Client: The target is thioredoxin from Bacteroidota: MKKIFLYLLSLGITISCFSQMDSTVLPPYKRSRLVPAFDLLMTDSVSHYTRNDLPSSKPVLIILFDPNCDHCQHETEEILKNIDSLRNIEIVMATNADFADLKKFYQHYDLEKFKNIKAGIEPKSYLATFFAIHNLPYLAMYNGHGVLLRTHEGGMKVENIVKVFQLD

The starting minibinder is: NEQEEENEEYARELFAEYKADPDNIKFQRKRIRKYLIAMGLADEDDDEDKEYTDEQALAFFRSVAAQ

A model of the two together, with the target as the first chain:
């Protein structure tokens, strides 16, 4: 007759299940401060550039862009005009545009001549989802340890980009 | 103090992210190695694929959080 009391199941079960649920509510880029696992198809249409190819000692600027976006073109022009102040960072330019459009953009700005700029197609648009972007260009700045410093939606003045990497 | 407590909390959050995913461990290995060599705590002759202890990785993330 005394089995009643021990609704042991209900008490023990409730304690073990639910302490973790709150830790997963943040958007991905706020839960994950490390450089996201991107994979870019390069302009040669065969080579890939991934986060594991990043230099281990350089800060990283990730730019999500579209070759046909006027604000993206302006940001690119400002970066190239001021490239000497950005020589110490790796610049990763990712787009989900058509390959032909990327190739035109790449050739138009002569991006091949800048050793610290990598530009490619991200076919799965993982970065756009990871950062929960609404507008282009989108900038994500990581320190030389691969840890997030800042994000910025829209064009950003190069002097302010430099300040983010030199604030420390 | 409050800043030191915030830095420690941040370092442990970074460490937890690192430990949760083998791909993050692989990604950070080069950076942890570079930090430990700079601090005189690892050898430049060590294997590039060397796995670091939790204490070594946490020391790296503490240095990052203090920046």
């Amino acid at each position: 007759m005394k089995k009643i009391f021990l609704y042991l199941l209900s008490l023990g079960i409730t304690i073990s299940c639910f302490s973790q649920m709150d830790s997963t509510v943040l958007p991905p880029y706020k839960r994950s401060r490390l450089v996201p696992a991107f994979d870019l198809l390069m302009t040669d249409s065969v080579s890939h550039y991934t986060r594991n190819d990043l230099p281990s000692s350089k800060p990283v600027l990730i730019i999500l862009f579209d070759p046909n976006c006027d604000h993206c073109q302006h940001e690119t022009e400002e970066i190239l005009k001021n490239i000497d102040s950005l020589r110490n960072i790796e610049i990763v330019m990712a787009t989900n545009a058509d390959f032909a459009d990327l190739k035109k953009f790449y050739q138009h700005y002569d991006l091949e001549k800048f050793k610290n700029i990598k530009a490619g197609i991200e076919p799965k648009s993982y970065l756009a989802t990871f950062f929960a972007i609404h507008n282009l260009p989108y900038l994500a700045m990581y320190n030389g340890h691969g840890v997030l410093l800042r994000t910025h939606e829209g064009g950003m003045k190069v002097e302010n980009i430099v300040k983010v990497f030199q604030l420390d | 103090n409050e800043q030191e407590e915030e830095n420690e909390e941040y370092a442990r959050e970074l460490f937890a992210e690192y430990k949760a995913d083998p791909d993050n461990i692989k990604f950070q290995r080069k950076r942890i190695r570079k930090y430990l060599i700079a601090m005189g705590l690892a050898d430049e002759d060590d294997d590039e694929d060397k796995e670091y202890t939790d204490e070594q990785a946490l020391a790296f993330f503490r240095s990052v959080a203090a920046q």

Consultant: All structures and effects on binding here come from computer prediction, not laboratory measurement.

Client: What is the predicted effect on binding of the binder mutations D23→E and M39→Q?

Consultant: Improvement. Both lie in helix 2. E23 keeps the backbone hydrogen bond that D23 makes to target R51, and position 39 has no lasting target contact either way. The contacts don't explain the gain, and neither mutation can be credited alone. This mutant becomes the baseline.

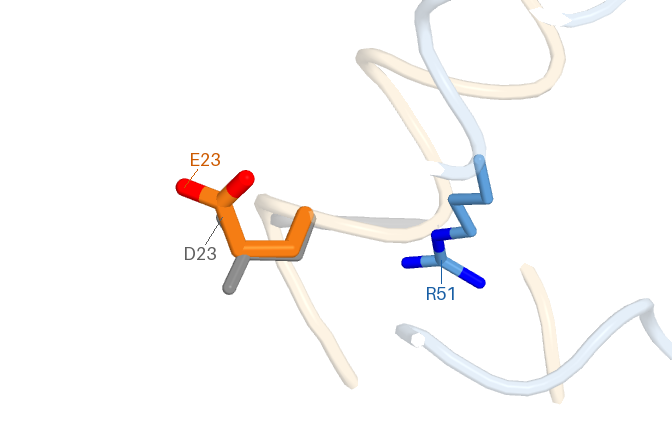
D23→E beside target R51, with the old side chain gray, the new one orange and target residues blue. Throughout, dashed lines are the polar contacts of just the one model drawn; a bond that most other predictions lack is treated as absent in the text.

Client: Would R31→L bind better or worse than the baseline?

Consultant: Far worse, by prediction. In helix 2, R31 hydrogen-bonds to the backbone of target P55 and rests against target S56 and H145. With leucine, no reliable bound arrangement emerges. It is shorter and cannot donate that bond, so it probably bridges these target loops poorly.

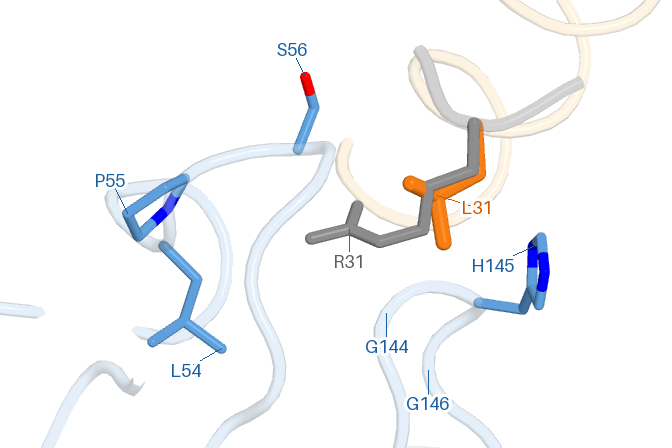
R31→L with target P55, S56 and H145.

Client: Can V64→Q out-bind the baseline?

Consultant: No, it is predicted to fall far short. V64, in helix 3, packs against target H145 and V147, whereas the mutant finds no dependable placement. A longer, polar side chain seems ill suited to this hydrophobic contact.

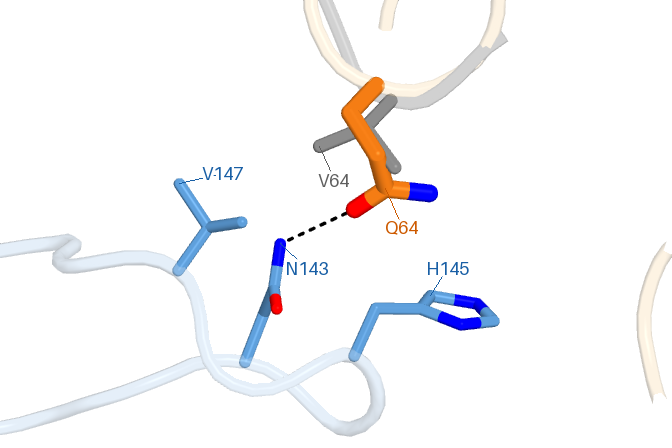
V64→Q with target N143, H145 and V147.

Client: Is F61→L predicted to be the better binder?

Consultant: No, predicted worse. Neither residue at this helix 3 position touches the target consistently, so contacts offer no explanation. The ring may support the binder's own fold.

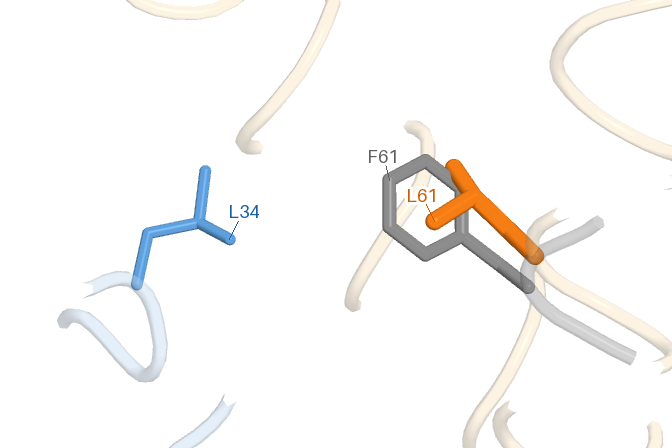
F61→L near target L34.

Client: How would you sum up R31→Y?

Consultant: A large predicted improvement. Tyrosine gives up arginine's bond to target P55 but lies against target G144 and G146 as well as S56 and H145. Glycines leave the backbone exposed, which plausibly suits a broad, flat ring. Binder K30 and K34 gain hydrogen bonds to the backbone of target R51 and S56, respectively, while bonds from binder E17 to target S32 and binder Q28 to target H145 disappear. Y31 joins the baseline.

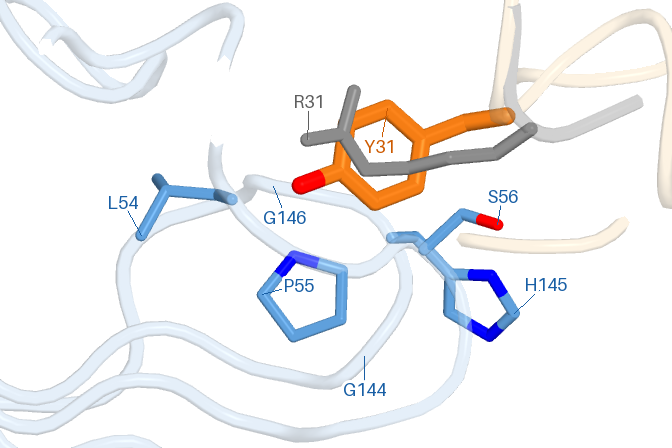
R31→Y with target P55, S56 and G144 to G146.

Client: Does L14→K bind better or worse than this baseline?

Consultant: Much worse, in the prediction. L14, in helix 1, sits against target R33 and V147, and the mutant has no convincing binding mode. Lysine likely fares poorly because it brings positive charge next to an arginine and a hydrophobic valine.

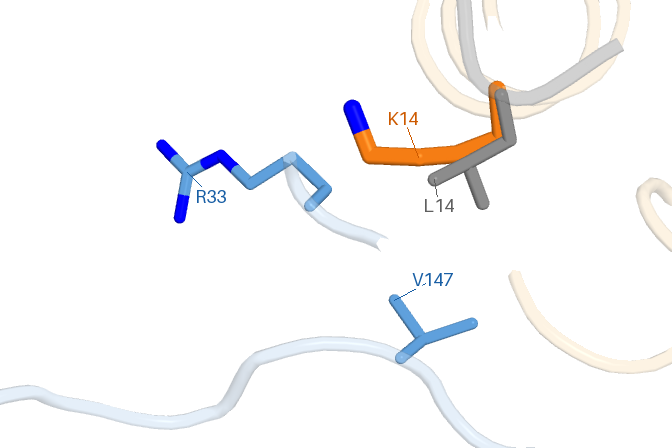
L14→K with target R33 and V147.

Client: Can K30→F beat the baseline?

Consultant: No, it is expected to trail badly. From helix 2, K30 hydrogen-bonds to the backbone of target R51, N52 and L54 and leans on target S56. Phenylalanine has no amino group to offer backbone carbonyls, which probably explains why the mutant cannot be placed with confidence.

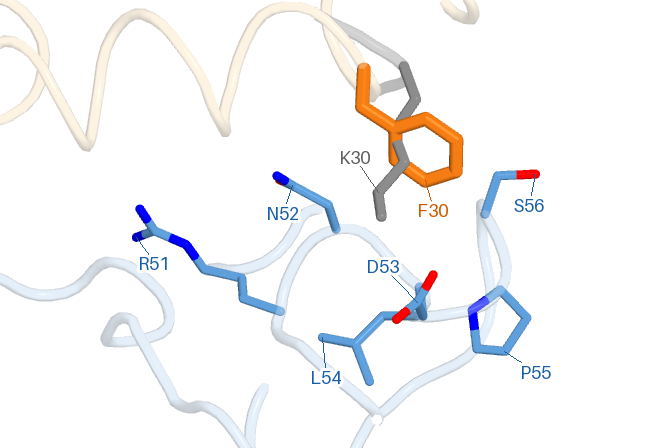
K30→F with target R51 to S56.

Client: Is Y31→Q with K34→E predicted to bind better?

Consultant: No, predicted far worse. Of the ring's contacts, Q31 retains only target H145. In helix 2, E34 hydrogen-bonds to target S56 and S57, replacing lysine's bond to the S56 backbone. Binder E17 and Q28 regain their earlier bonds, but binder Q28, K30 and V64 lose contacts with target L34, R51 and V147, respectively. The new polar bonds apparently don't compensate, though the mutations' effects can't be separated.

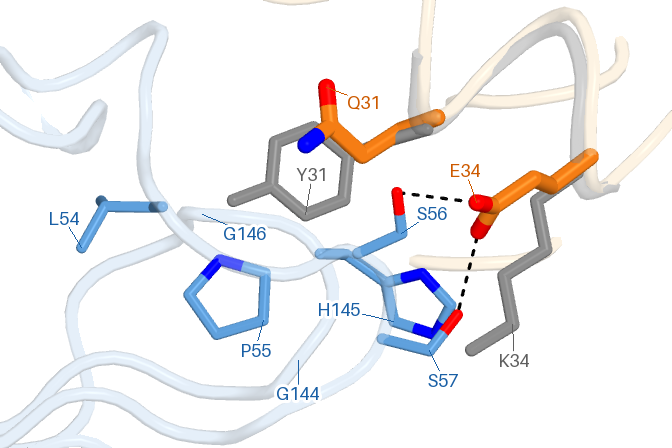
Y31→Q and K34→E with target S56, S57 and G144 to G146.

Client: What is the verdict on Y31→R with F60→W?

Consultant: A steep predicted decline. The ring spanning target S56 and G144 to G146 is gone, F60's contact from helix 3 to target H145 passes to a bulkier residue, and no trustworthy complex results. Restoring arginine presumably undoes the earlier gain, but tryptophan's share is unknown.

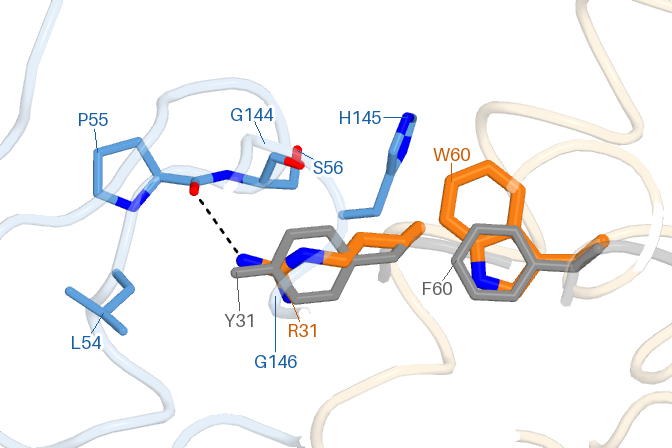
Y31→R and F60→W with target S56 and G144 to G146.

Client: Would F60→I bind better or worse?

Consultant: Far worse, as modelled. Isoleucine still touches target H145, and binder F27 picks up target L54, but the binder's terminal Q67 loses its hydrogen bond to H145. A branched side chain may fit that histidine less well than a flat ring, although the contacts hardly explain so large a drop.

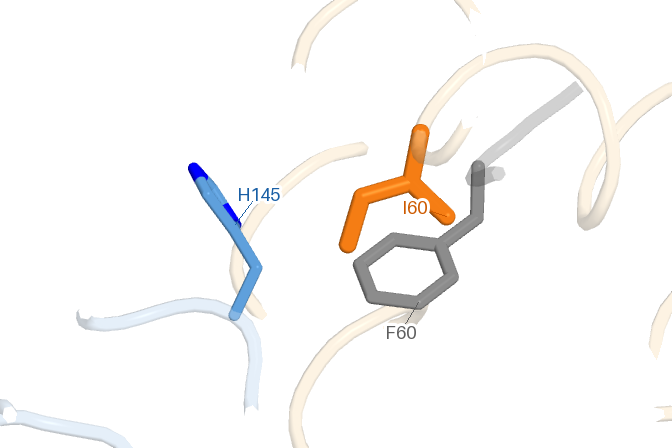
F60→I beside target H145.

Client: Can E6→H with Y31→N outdo the baseline?

Consultant: No, it is predicted to fall well short, with no reliable position on the target. E6, in helix 1, has no regular contact to lose, whereas asparagine is too small to cover the target loops as Y31 does. That makes position 31 the likelier cause, though it isn't isolated.

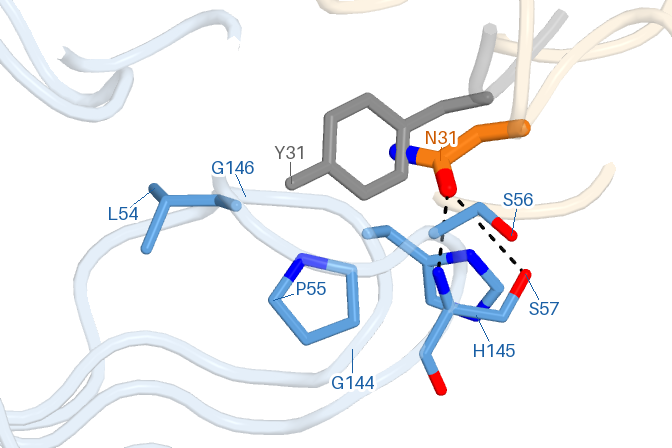
Y31→N with target S56 and G144 to G146.

Client: Is Y10→H with L14→K predicted to be stronger?

Consultant: No, predicted far weaker. Y10 and L14 both pack against target R33 from helix 1, and the mutant yields no credible complex. L14→K does that by itself, so this says little about histidine at 10.

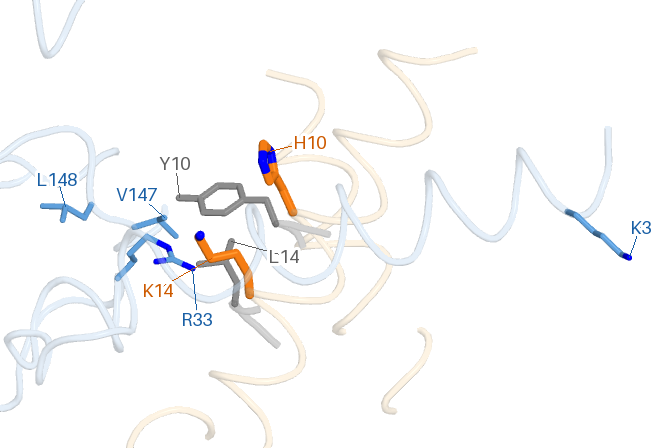
Y10→H and L14→K with target R33, V147 and L148.

Client: In brief, what do K30→H and F61→N do?

Consultant: Cause a sharp predicted decline, leaving the binding mode uncertain. Histidine probably cannot match lysine's reach to the backbone of target R51, N52 and L54. F61 only grazes target L34, but replacing it with leucine is already unfavorable, so both mutations may contribute.

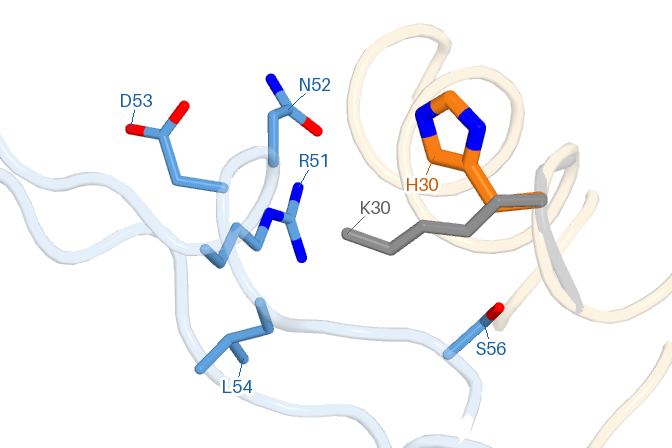
K30→H laid onto the baseline's pose, with target R51 to L54 and S56.

Client: Would Y18→W with F27→L bind better or worse?

Consultant: Much worse, by prediction, with no well-defined placement. Y18, in helix 1, merely brushes target L34, while F27, in helix 2, nestles against target V35, R51 and G146. Leucine may underfill that space, though tryptophan could also disturb the fit.

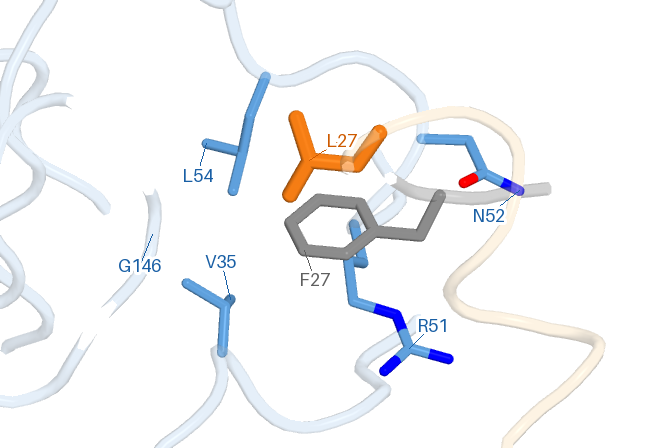
F27→L with target V35, R51 and G146.

Client: Can Y10→W with Y31→L out-bind the baseline?

Consultant: No, it is computed to lag far behind. W10 leaves target R33 and scarcely reaches target V147. L31 keeps target S56 and H145 but misses the glycines. Binder D21 gains a salt bridge to target R51, and binder K26 and F27 meet target N52, yet binder L14 loses target R33 and binder K30 loses its R51 bond and S56 packing. The binder seems to shift, and either mutation could be responsible.

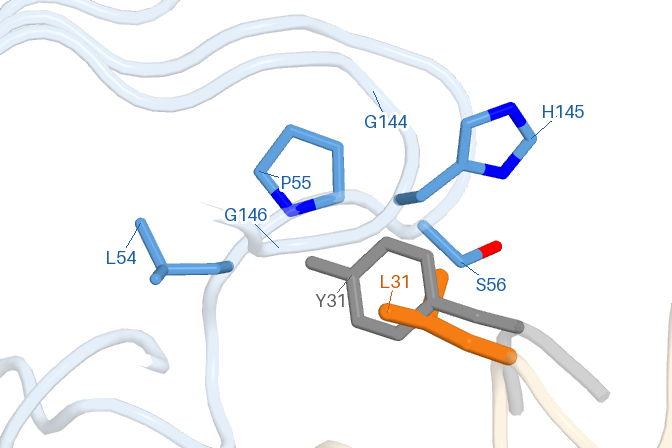
Y31→L with target S56 and G144 to G146.

Client: Is R12→Q with Q28→M predicted to be the better binder?

Consultant: Yes, predicted better. Position 12, in helix 1, stays without a lasting target contact. In helix 2, M28 packs against target L34 as Q28 does. A nonpolar side chain plausibly suits that leucine better, but the partner is unchanged and neither mutation is isolated. Both enter the baseline.

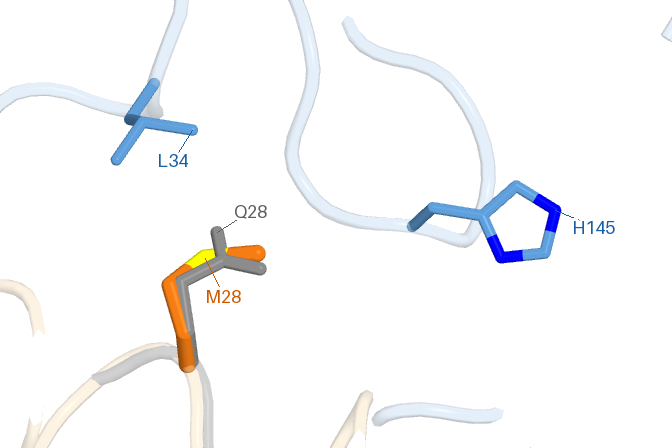
Q28→M with target L34 and H145, the earlier binder laid onto the new pose.

Client: How would you describe Y31→Q by itself?

Consultant: A large predicted decline. Glutamine hydrogen-bonds to the backbone of target G144 and touches target H145, but loses the ring's wider packing. Bonds from binder K30, K34 and Q67 to target R51, S56 and H145, respectively, also vanish. This suggests the ring helps seat the surrounding interface.

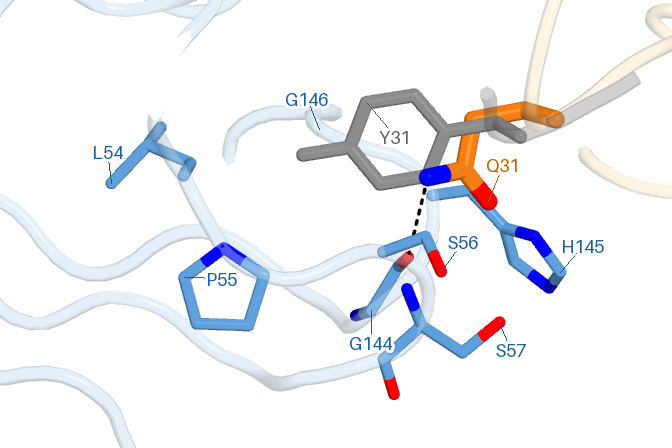
Y31→Q with target S56 and G144 to G146.

Client: Would E17→K with Y31→F bind better or worse?

Consultant: Far worse, as predicted. F31 keeps tyrosine's packing partners. In helix 1, E17 hydrogen-bonds to the backbone of target R33 and L34, whereas K17 only rests against the target's R31 and S32. Binder L14 loses target R33, and binder K30 its bond to target R51. Charge reversal beside these arginines is the likelier cause, since lysine also cannot accept bonds from backbone amides, but the missing tyrosine hydroxyl may matter too.

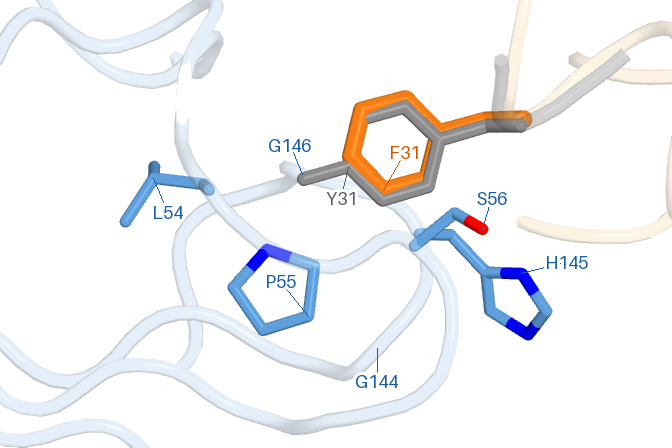
Y31→F with target S56 and G144 to G146.

Client: Can E5→R with F27→E surpass the baseline?

Consultant: No, it is predicted to fall far short. Position 5, in helix 1, has no stable target contact before or after. F27 packs against target V35, R51 and L54. E27 keeps R51 and engages target N52, including a backbone hydrogen bond, but abandons both hydrophobic partners. That loss probably matters most, though it isn't isolated.

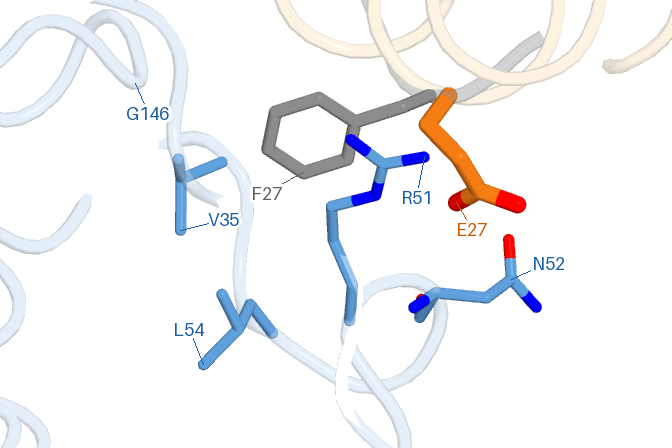
F27→E with target V35, R51, N52 and L54.

Client: Which design is best overall?

Consultant: The one carrying R12→Q, D23→E, Q28→M, R31→Y and M39→Q. It is predicted to bind far better than the starting design, with a confidently modelled interface. Its sequence is: NEQEEENEEYAQELFAEYKADPENIKFMRKYIRKYLIAQGLADEDDDEDKEYTDEQALAFFRSVAAQ

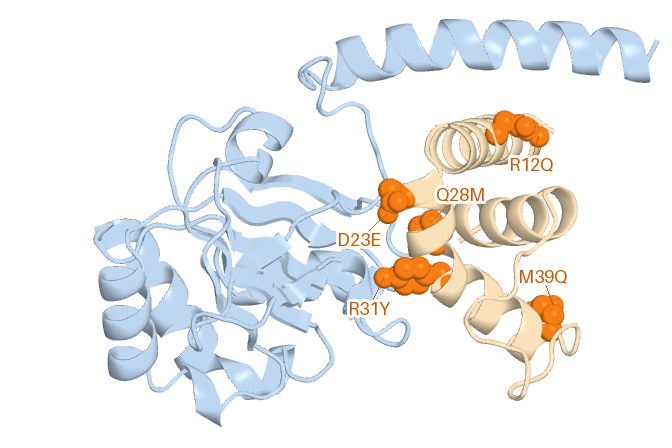
The final complex, with the target pale blue, the binder pale orange and side chains that differ from the start as orange spheres.

Client: What does this target want from a binder?

Consultant: In helix 2, the predictions favor tyrosine at 31, covering target S56 and G144 to G146, and lysine at 30, bonding to the backbone of target R51, N52 and L54. The best design also sets F27 against target V35 and L54, M28 against target L34, E23 and N24 at target R51, and K34 at target S56, though these aren't individually isolated.

In helix 1, they favor hydrophobic L14 between target R33 and V147, with Y10 alongside and acidic E17 meeting the backbone of target R33 and L34. In helix 3, they favor aromatic F60 and compact, nonpolar V64 around target H145, with F61 retained despite its minimal contact.

They disfavor smaller, non-aromatic residues at 31, rings at 30, lysine at 14, glutamine at 64, aliphatic replacements at 60 or 61 and, less certainly, positive charge at 17 or negative charge at 27. Mutants that trade broad packing for new hydrogen bonds are repeatedly predicted to bind worse.